# Side-chain changes in a nanobody against a stress-response A/B barrel protein

The target is a bacterial stress-response A/B barrel domain-containing protein.

Target sequence: MIRDRHRHHHRRRLHRPVTENNIMIRHIVLFRVIEGTPTERVQEAIDRLEALVDVIPGLHSLKAGIDIGIEGNFNFGLVAELEDRAALEVFSQDPSHMEVAMFILEFRKTTDIAILDLEM

Starting nanobody, numbered sequentially rather than by an antibody scheme: QLQLVESGGGLVQAGGSLRLSCTASGSAYLMGWFRQGPGKEREFVAVINWNGGTTYYVDSVKGRFTISRDNAKNTLYLQMNSLKSEDTAVYYCAADGAGRPGLLDYWGKGTRVTVSS

The two are predicted to dock like this:
Amino acid sequence: MIRDRHRHHHRRRLHRPVTENNIMIRHIVLFRVIEGTPTERVQEAIDRLEALVDVIPGLHSLKAGIDIGIEGNFNFGLVAELEDRAALEVFSQDPSHMEVAMFILEFRKTTDIAILDLEM
Amino acid sequence: QLQLVESGGGLVQAGGSLRLSCTASGSAYLMGWFRQGPGKEREFVAVINWNGGTTYYVDSVKGRFTISRDNAKNTLYLQMNSLKSEDTAVYYCAADGAGRPGLLDYWGKGTRVTVSS
């Protein structure tokens, strides 16, 4: 779930220029779960992931959900929209996000994670 | 490249204790233990964050295993108490490299733990 795909460095200032190089990032993560994982554990992870919008700066939205159950598909996933590359770096290292990532490790398959970061 | 070397595995009687160590060649954000039993897929055992303040465990080891880390030595530990035959496995250390939180891209070669009746 957590990736550092982009080195980020920003200087402290009163405000950022809002018009140049501020390209929104769509962050997509797909997971497989260990067989027998109770749905309520996956739903708890989803709820905690979606609540991050309230506490992580630059995270504009995060929607997560359980797959409809087609054989061969991943089992649950998320789509997050971050203000820019710097916000993605903040998200990746945020302690609240890390705690949810650690919780997900209890039930996700270690080798079956897919991550895609798109410029919007 | 982050290198991870596990040690401390061995043969132990059921009900006994064992402490595993994993020395990393540099700092890491998340570090954790995974295990692979005979004929099974590798499974999560425990994970600990960079400052040691948050830990998570697979249900089957809660109350028996304790994960800890010593960042001055870049070393991860797993204290295993009240061992059961089901705990027999190769135990692997895993970690995030610098700048890659959550991926657990680096793995050791493992240390074997055998729990006998």

All structures and binding effects described here are computed predictions, not measurements.

## G99I

What the G99I variant does to predicted binding, relative to the starting design, is essentially nothing. G99, in the binder's third complementarity-determining region (CDR3), has no persistent contact with the target. With isoleucine there, a backbone hydrogen bond forms to target S92, but it brings no evident benefit. The starting design remains the current lead.

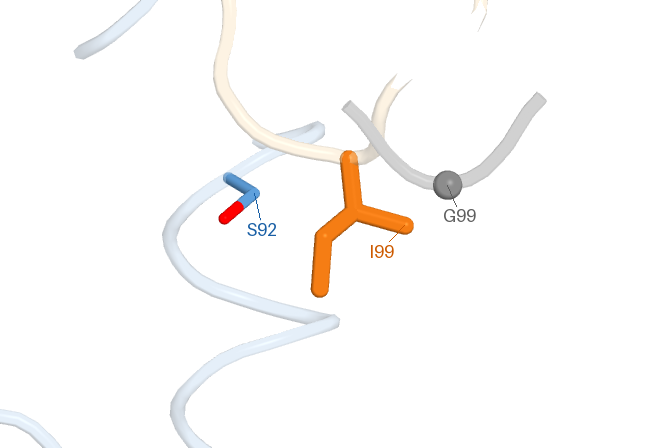
G99I near target S92, with the old binder overlaid on the new pose, the old side chain in gray, the new one in orange and the target residue in blue. Here and below, any dashes link polar atoms that lie close in one sampled model; the discussion ignores those that don't recur across predictions.

## Y29F and G102L

After Y29F and G102L, the modelled interface is plausibly more stable. In CDR1, Y29 rests against target Q93, which F29 only grazes. In CDR3, G102 makes marginal contact with target R108, whereas L102 forms a backbone hydrogen bond to it and lies against A101 and M102 of a target helix.

Covering these nonpolar residues with leucine is a reasonable source of the gain, although this variant cannot separate the two changes. The pose also shifts, and binder L104 loses its close fit against target L105. Both changes enter the current lead.

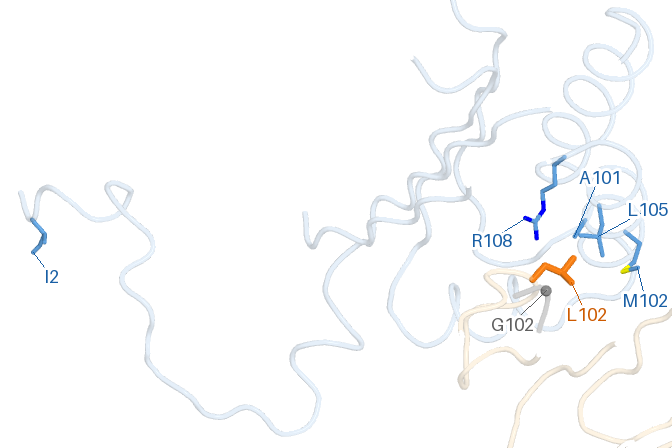
G102L with target residues I2, A101, M102, L105 and R108.

## W50N and Y56N

The binder is changed by W50N and Y56N, with no net effect on predicted binding. In CDR2, N50 gives up the contact that W50 makes with target Q93. Just past that loop, N56 stays against target M102, as Y56 does, and adds hydrogen bonds to the M102 backbone and to target E106.

Binder V47 gains contact with target L105 and binder T54 with target M102, while binder L102 parts from M102. Gains and losses may cancel, particularly since polar groups must give up water to bond with each other. Neither change is kept.

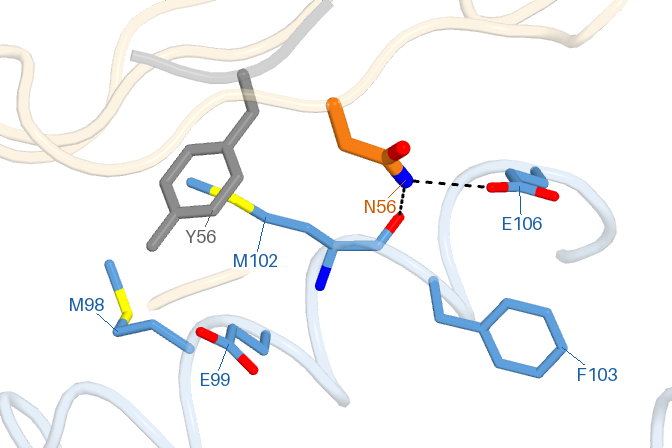
Y56N with target residues M98, E99, M102, F103 and E106.

## V47Y and L102Y

Predicted binding with V47Y and L102Y worsens. The binder's framework residue V47 touches target M102, and Y47 reaches L105 as well. Binder Y102 retains leucine's contact with target A101 and the backbone hydrogen bond to R108. It leaves target M102, meets V29, F31, H97 and I113, and hydrogen-bonds to H97. Binder P101 also gains contact with target A101.

A wider set of contacts need not mean a better fit. Either ring might crowd the interface, but the contacts do not reveal which change is costly. The current lead stands.

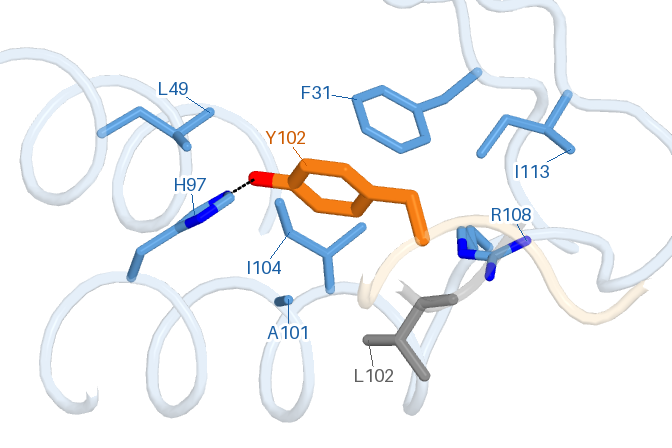
L102Y among target residues including F31, H97, A101, R108 and I113.

## G99S

With G99S, computed binding holds steady against the current lead. Binder G99 only brushes target S92, while serine hydrogen-bonds to target E89, and binder Y56 picks up target M98. As with isoleucine at this position, a new hydrogen bond brings no advantage, so glycine stays.

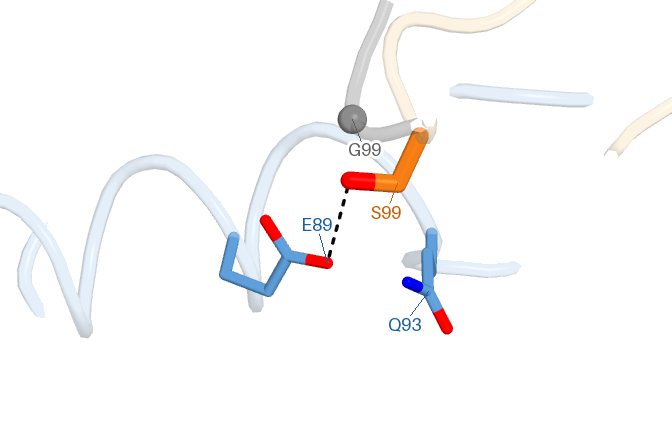
G99S with target residues E89 and Q93.

## W50S

Carrying W50S, the nanobody is expected to bind as before. The tryptophan leans on target Q93, and serine finds no lasting partner. Removing so large a ring without penalty suggests that this CDR2 contact contributes little, in agreement with the variant containing W50N. The current lead keeps W50.

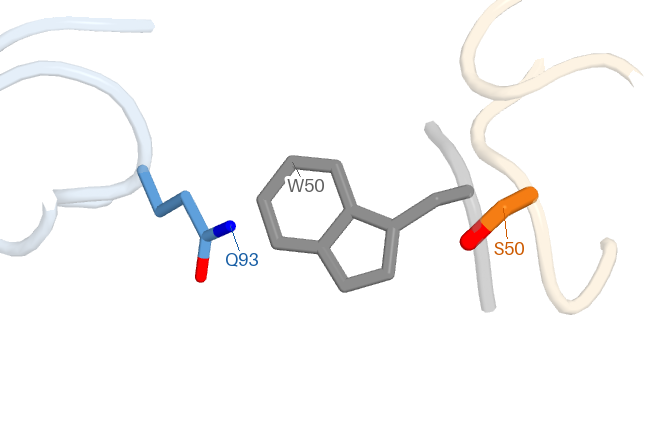
W50S with target residue Q93.

## Y56L

What Y56L does to predicted binding is reduce it. Binder Y56 lies against target M102, and leucine touches M98 and E99 in addition. Placing a nonpolar side chain beside the charged E99 may be unfavorable, but the contacts alone do not explain the loss. Tyrosine is retained.

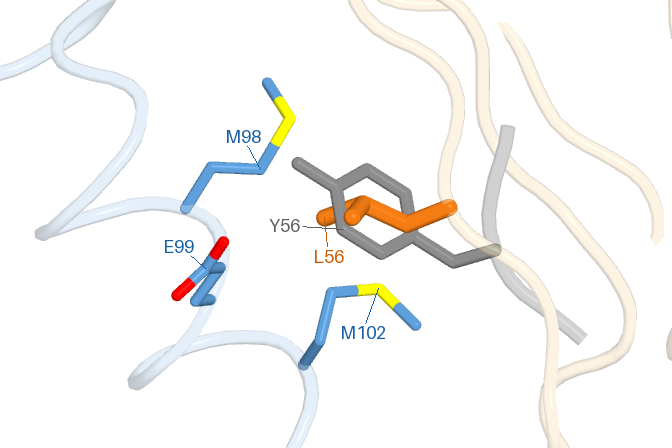
Y56L with target residues M98, E99 and M102.

## R100S

The modelled interface after R100S is plausibly less stable. In CDR3, R100 makes only glancing contact with target D117, and serine makes no regular contact at all. Opposite charges attract without close packing, so the arginine may supply an electrostatic benefit that neutral serine cannot. R100 stays.

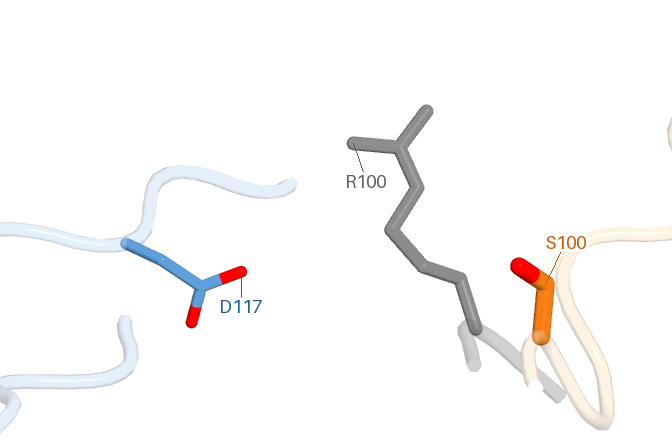
R100S with target residue D117.

## L30N and Y56S

The binder is changed by L30N and Y56S, and no net effect on binding is predicted. Position 30 in CDR1 only skims target M98 with either side chain, and S56 preserves tyrosine's contact with target M102. In CDR3, L102 gains target L105 and L103 gains target I113.

The ring at position 56 appears dispensable in this combination, though the added CDR3 contacts could mask a cost. Neither change is carried forward.

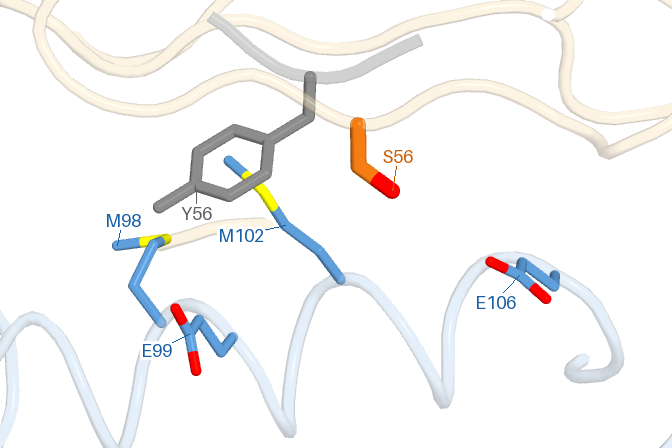
Y56S with target residues M98, E99, M102 and E106.

## Y56P

Computed binding with Y56P holds. Proline, like tyrosine, sits against target M102, while the surrounding contacts rearrange. Binder L30 reaches target M102, binder T54 hydrogen-bonds to target E99, and binder L102 trades target M102 for F31. Binder F34 loses target L105.

These adjustments seem to balance. Since proline is tolerated and leucine is not, loss of the aromatic ring cannot by itself account for the Y56L result. The current lead is unchanged.

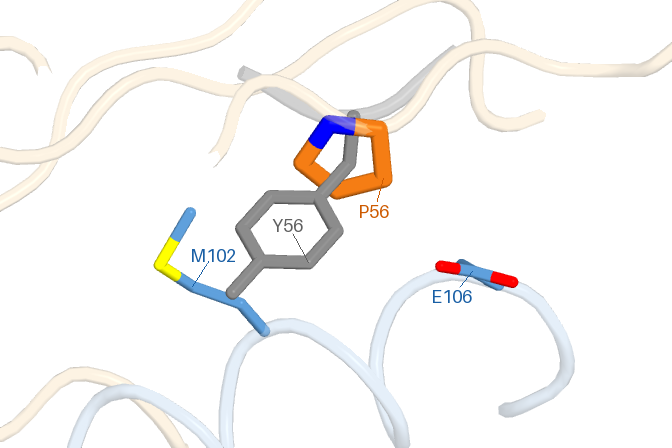
Y56P with target residues M102 and E106, the old binder overlaid on the new pose.

## W50Y and L102W

With W50Y and L102W, predicted binding stays level with the current lead. Binder Y50 loses tryptophan's contact with target Q93. Binder W102 keeps leucine's contacts with target A101 and M102 and the backbone hydrogen bond to R108. It also spreads over target H97 and M98, hydrogen-bonding to H97.

Position 102 apparently has room for a large ring, so bulk there is an unlikely sole cause of the loss with V47Y and L102Y. The pair offers no gain, however, and is set aside.

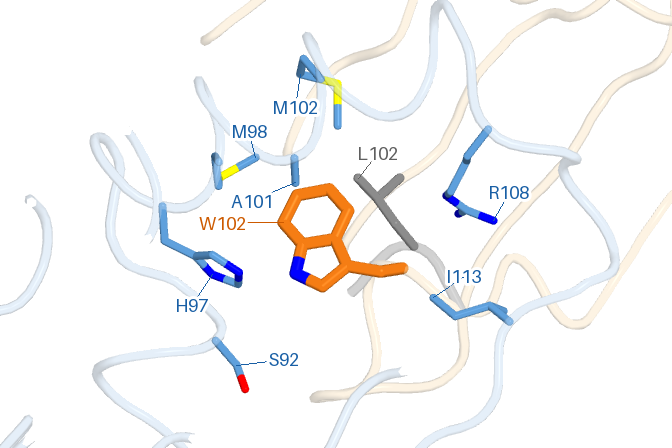
L102W among target residues including H97, M98, A101, M102 and R108.

## L104F

Carrying L104F, the nanobody is predicted to bind the target more readily. In CDR3, L104 lies at the edge of contact with target L105, R108 and T110, and phenylalanine touches only L105, still lightly. Its neighbor, binder L103, now reaches target I113.

The direct contacts of F104 do not explain the gain, which may come from the ring settling the loop against the target strand. L104F joins Y29F and G102L in the current lead.

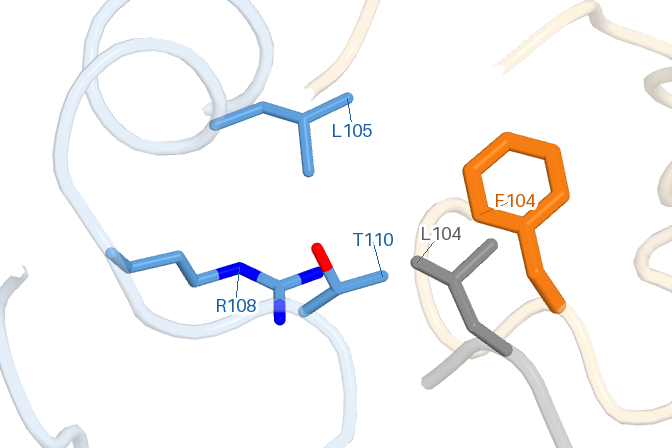
L104F with target residues L105, R108 and T110.

## L103R

The effect of L103R on predicted binding is essentially nil. Binder L103 contacts I113 and I115 on the target strand, while arginine keeps only I115. The aliphatic stem of arginine may stand in for part of the leucine, as it often can on a nonpolar surface. The change is not adopted.

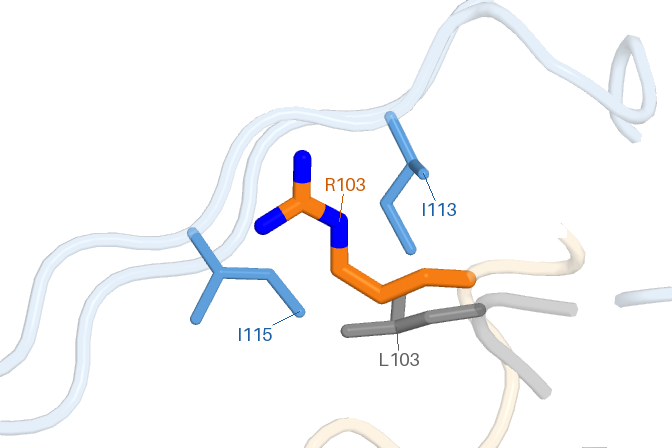
L103R with target residues I113 and I115.

## G99Y

After G99Y, the computed interface is plausibly less stable. Neither glycine nor tyrosine at binder position 99 holds a consistent target contact, so contacts offer no explanation. Because isoleucine and serine are tolerated in earlier leads, a strict need for glycine seems unlikely, and the larger ring may instead disturb the shape of CDR3. G99 remains.

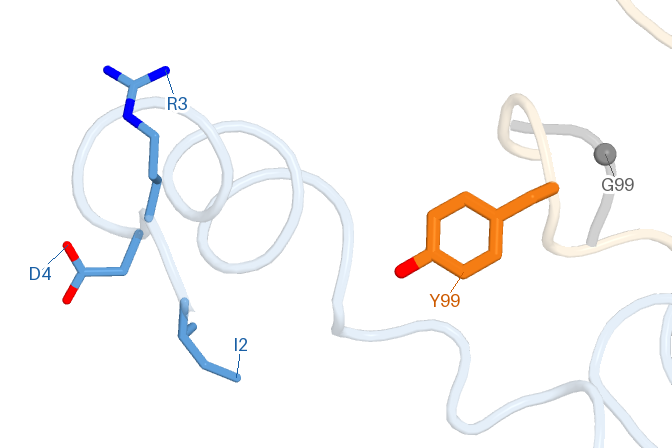
G99Y with target residues I2, R3 and D4.

## L103V

The binder is changed by L103V, and what follows is a predicted enhancement of binding. Valine preserves leucine's contacts with target I113 and I115, and binder F29 gains contact with target M98.

Valine is shorter, has fewer conformations to lose on binding and favors an extended backbone. Any of these properties could help it fit against the same strand. L103V enters the current lead.

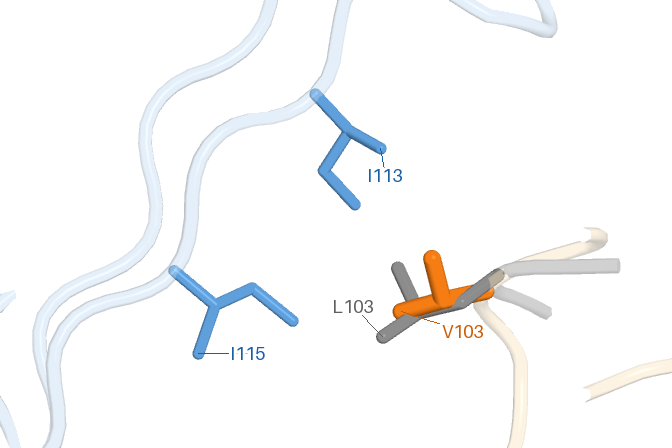
L103V with target residues I113 and I115.

## V47I and Y56R

Modelled binding with V47I and Y56R worsens. Binder I47 adds target L105 to valine's contact with M102. Binder R56 stays on target M102, loses tyrosine's contact with M98 and forms salt bridges with E99 and E106. Binder P101 and L102 gain target M98 and M102, respectively, but binder F29 loses target Q93 and binder W107 loses target T111.

Salt bridges at a protein surface often yield little once the cost of shedding water is paid, and here they may fail to offset losses elsewhere. Neither change can be blamed alone, and both are dropped.

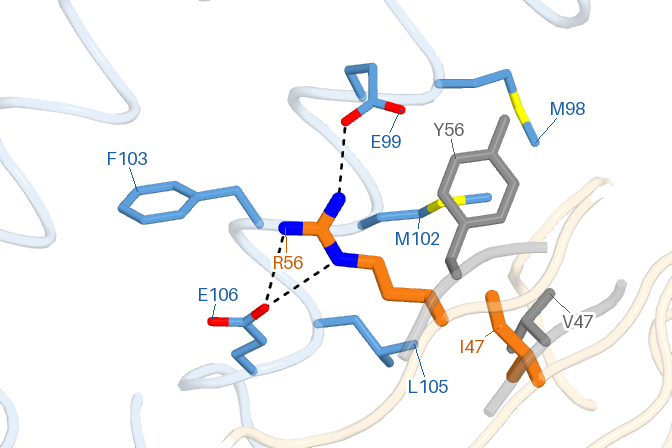
Y56R and V47I with target residues M98, E99, M102, F103, L105 and E106.

## L102G

With L102G, predicted binding deteriorates relative to the current lead. Glycine keeps the backbone hydrogen bond to target R108 but cannot replace leucine against M98 and A101. Binder F29 also loses target Q93 and M98, and binder W107 loses target T111. New contacts from binder Y56, R100 and P101 to target E99, I115 and H97, respectively, do not compensate.

This reversal isolates position 102. Since the hydrogen bond survives, the benefit of leucine probably lies in its side chain, and L102 is kept.

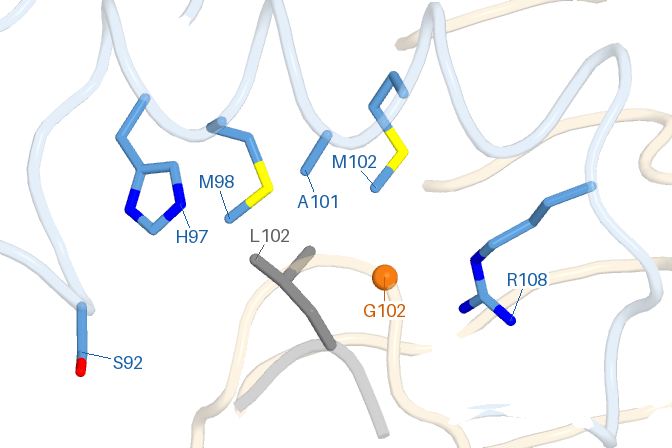
L102G with target residues S92, H97, M98, A101, M102 and R108.

## V103W

Carrying V103W, the nanobody is expected to bind less readily. Tryptophan meets the same target residues as valine, I113 and I115. Binder L102 gains target M102, while binder F29 loses target M98. The ring adds bulk without finding new partners and may push the binder out of its preferred fit. V103 stays.

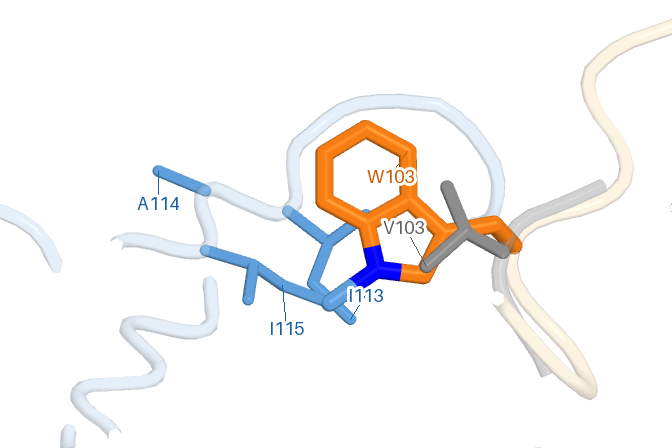
V103W with target residues I113, A114 and I115.

## The resulting design

The best design combines Y29F, G102L, L103V and L104F. Its predicted binding is far better than that of the starting nanobody, and its interface is modelled with confidence.

Final sequence: QLQLVESGGGLVQAGGSLRLSCTASGSAFLMGWFRQGPGKEREFVAVINWNGGTTYYVDSVKGRFTISRDNAKNTLYLQMNSLKSEDTAVYYCAADGAGRPLVFDYWGKGTRVTVSS

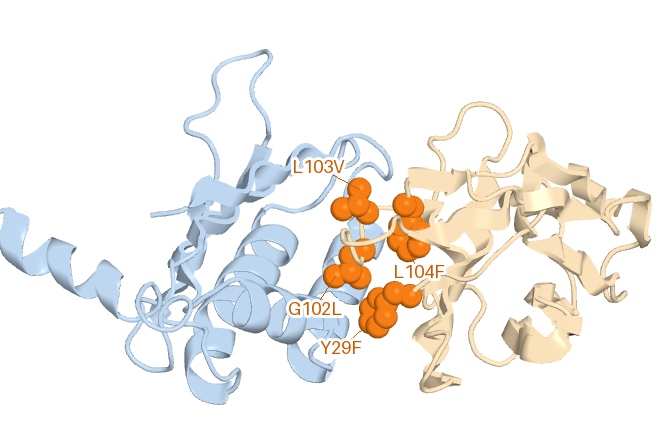
The whole final complex, with the target in pale blue, the binder in pale orange and the side chains that differ from the start as orange spheres.

## What the target wants from a binder

The predictions favor nonpolar coverage of the target helix bearing M98, A101, M102 and L105, and of the strand bearing I113 and I115. In the binder's CDR3, they favor leucine at 102 against the helix, with a backbone hydrogen bond to target R108, and compact valine at 103 against the strand. Phenylalanine is preferred to leucine at 104, and arginine to serine at 100, although neither makes close contact.

Binder F29, L30, F34, F44, V47 and Y56 complete the modelled cover of the helix. Binder W107 rests on target T110 and T111, and binder E41 forms a salt bridge with target K109. Of these binder residues, F34, E41, F44 and W107 are never varied, so their preferences are unknown. Position 50 appears permissive, while position 56 accepts several replacements, none of which yields a better variant than tyrosine.

The predictions disfavor tyrosine at binder position 99, serine at 100, glycine at 102, tryptophan at 103 and leucine at 56. Both variants that enlarge V47 also fare worse, though each carries a second change. Overall, the predictions favor nonpolar side chains sized to their sites over the accumulation of hydrogen bonds, salt bridges or bulk.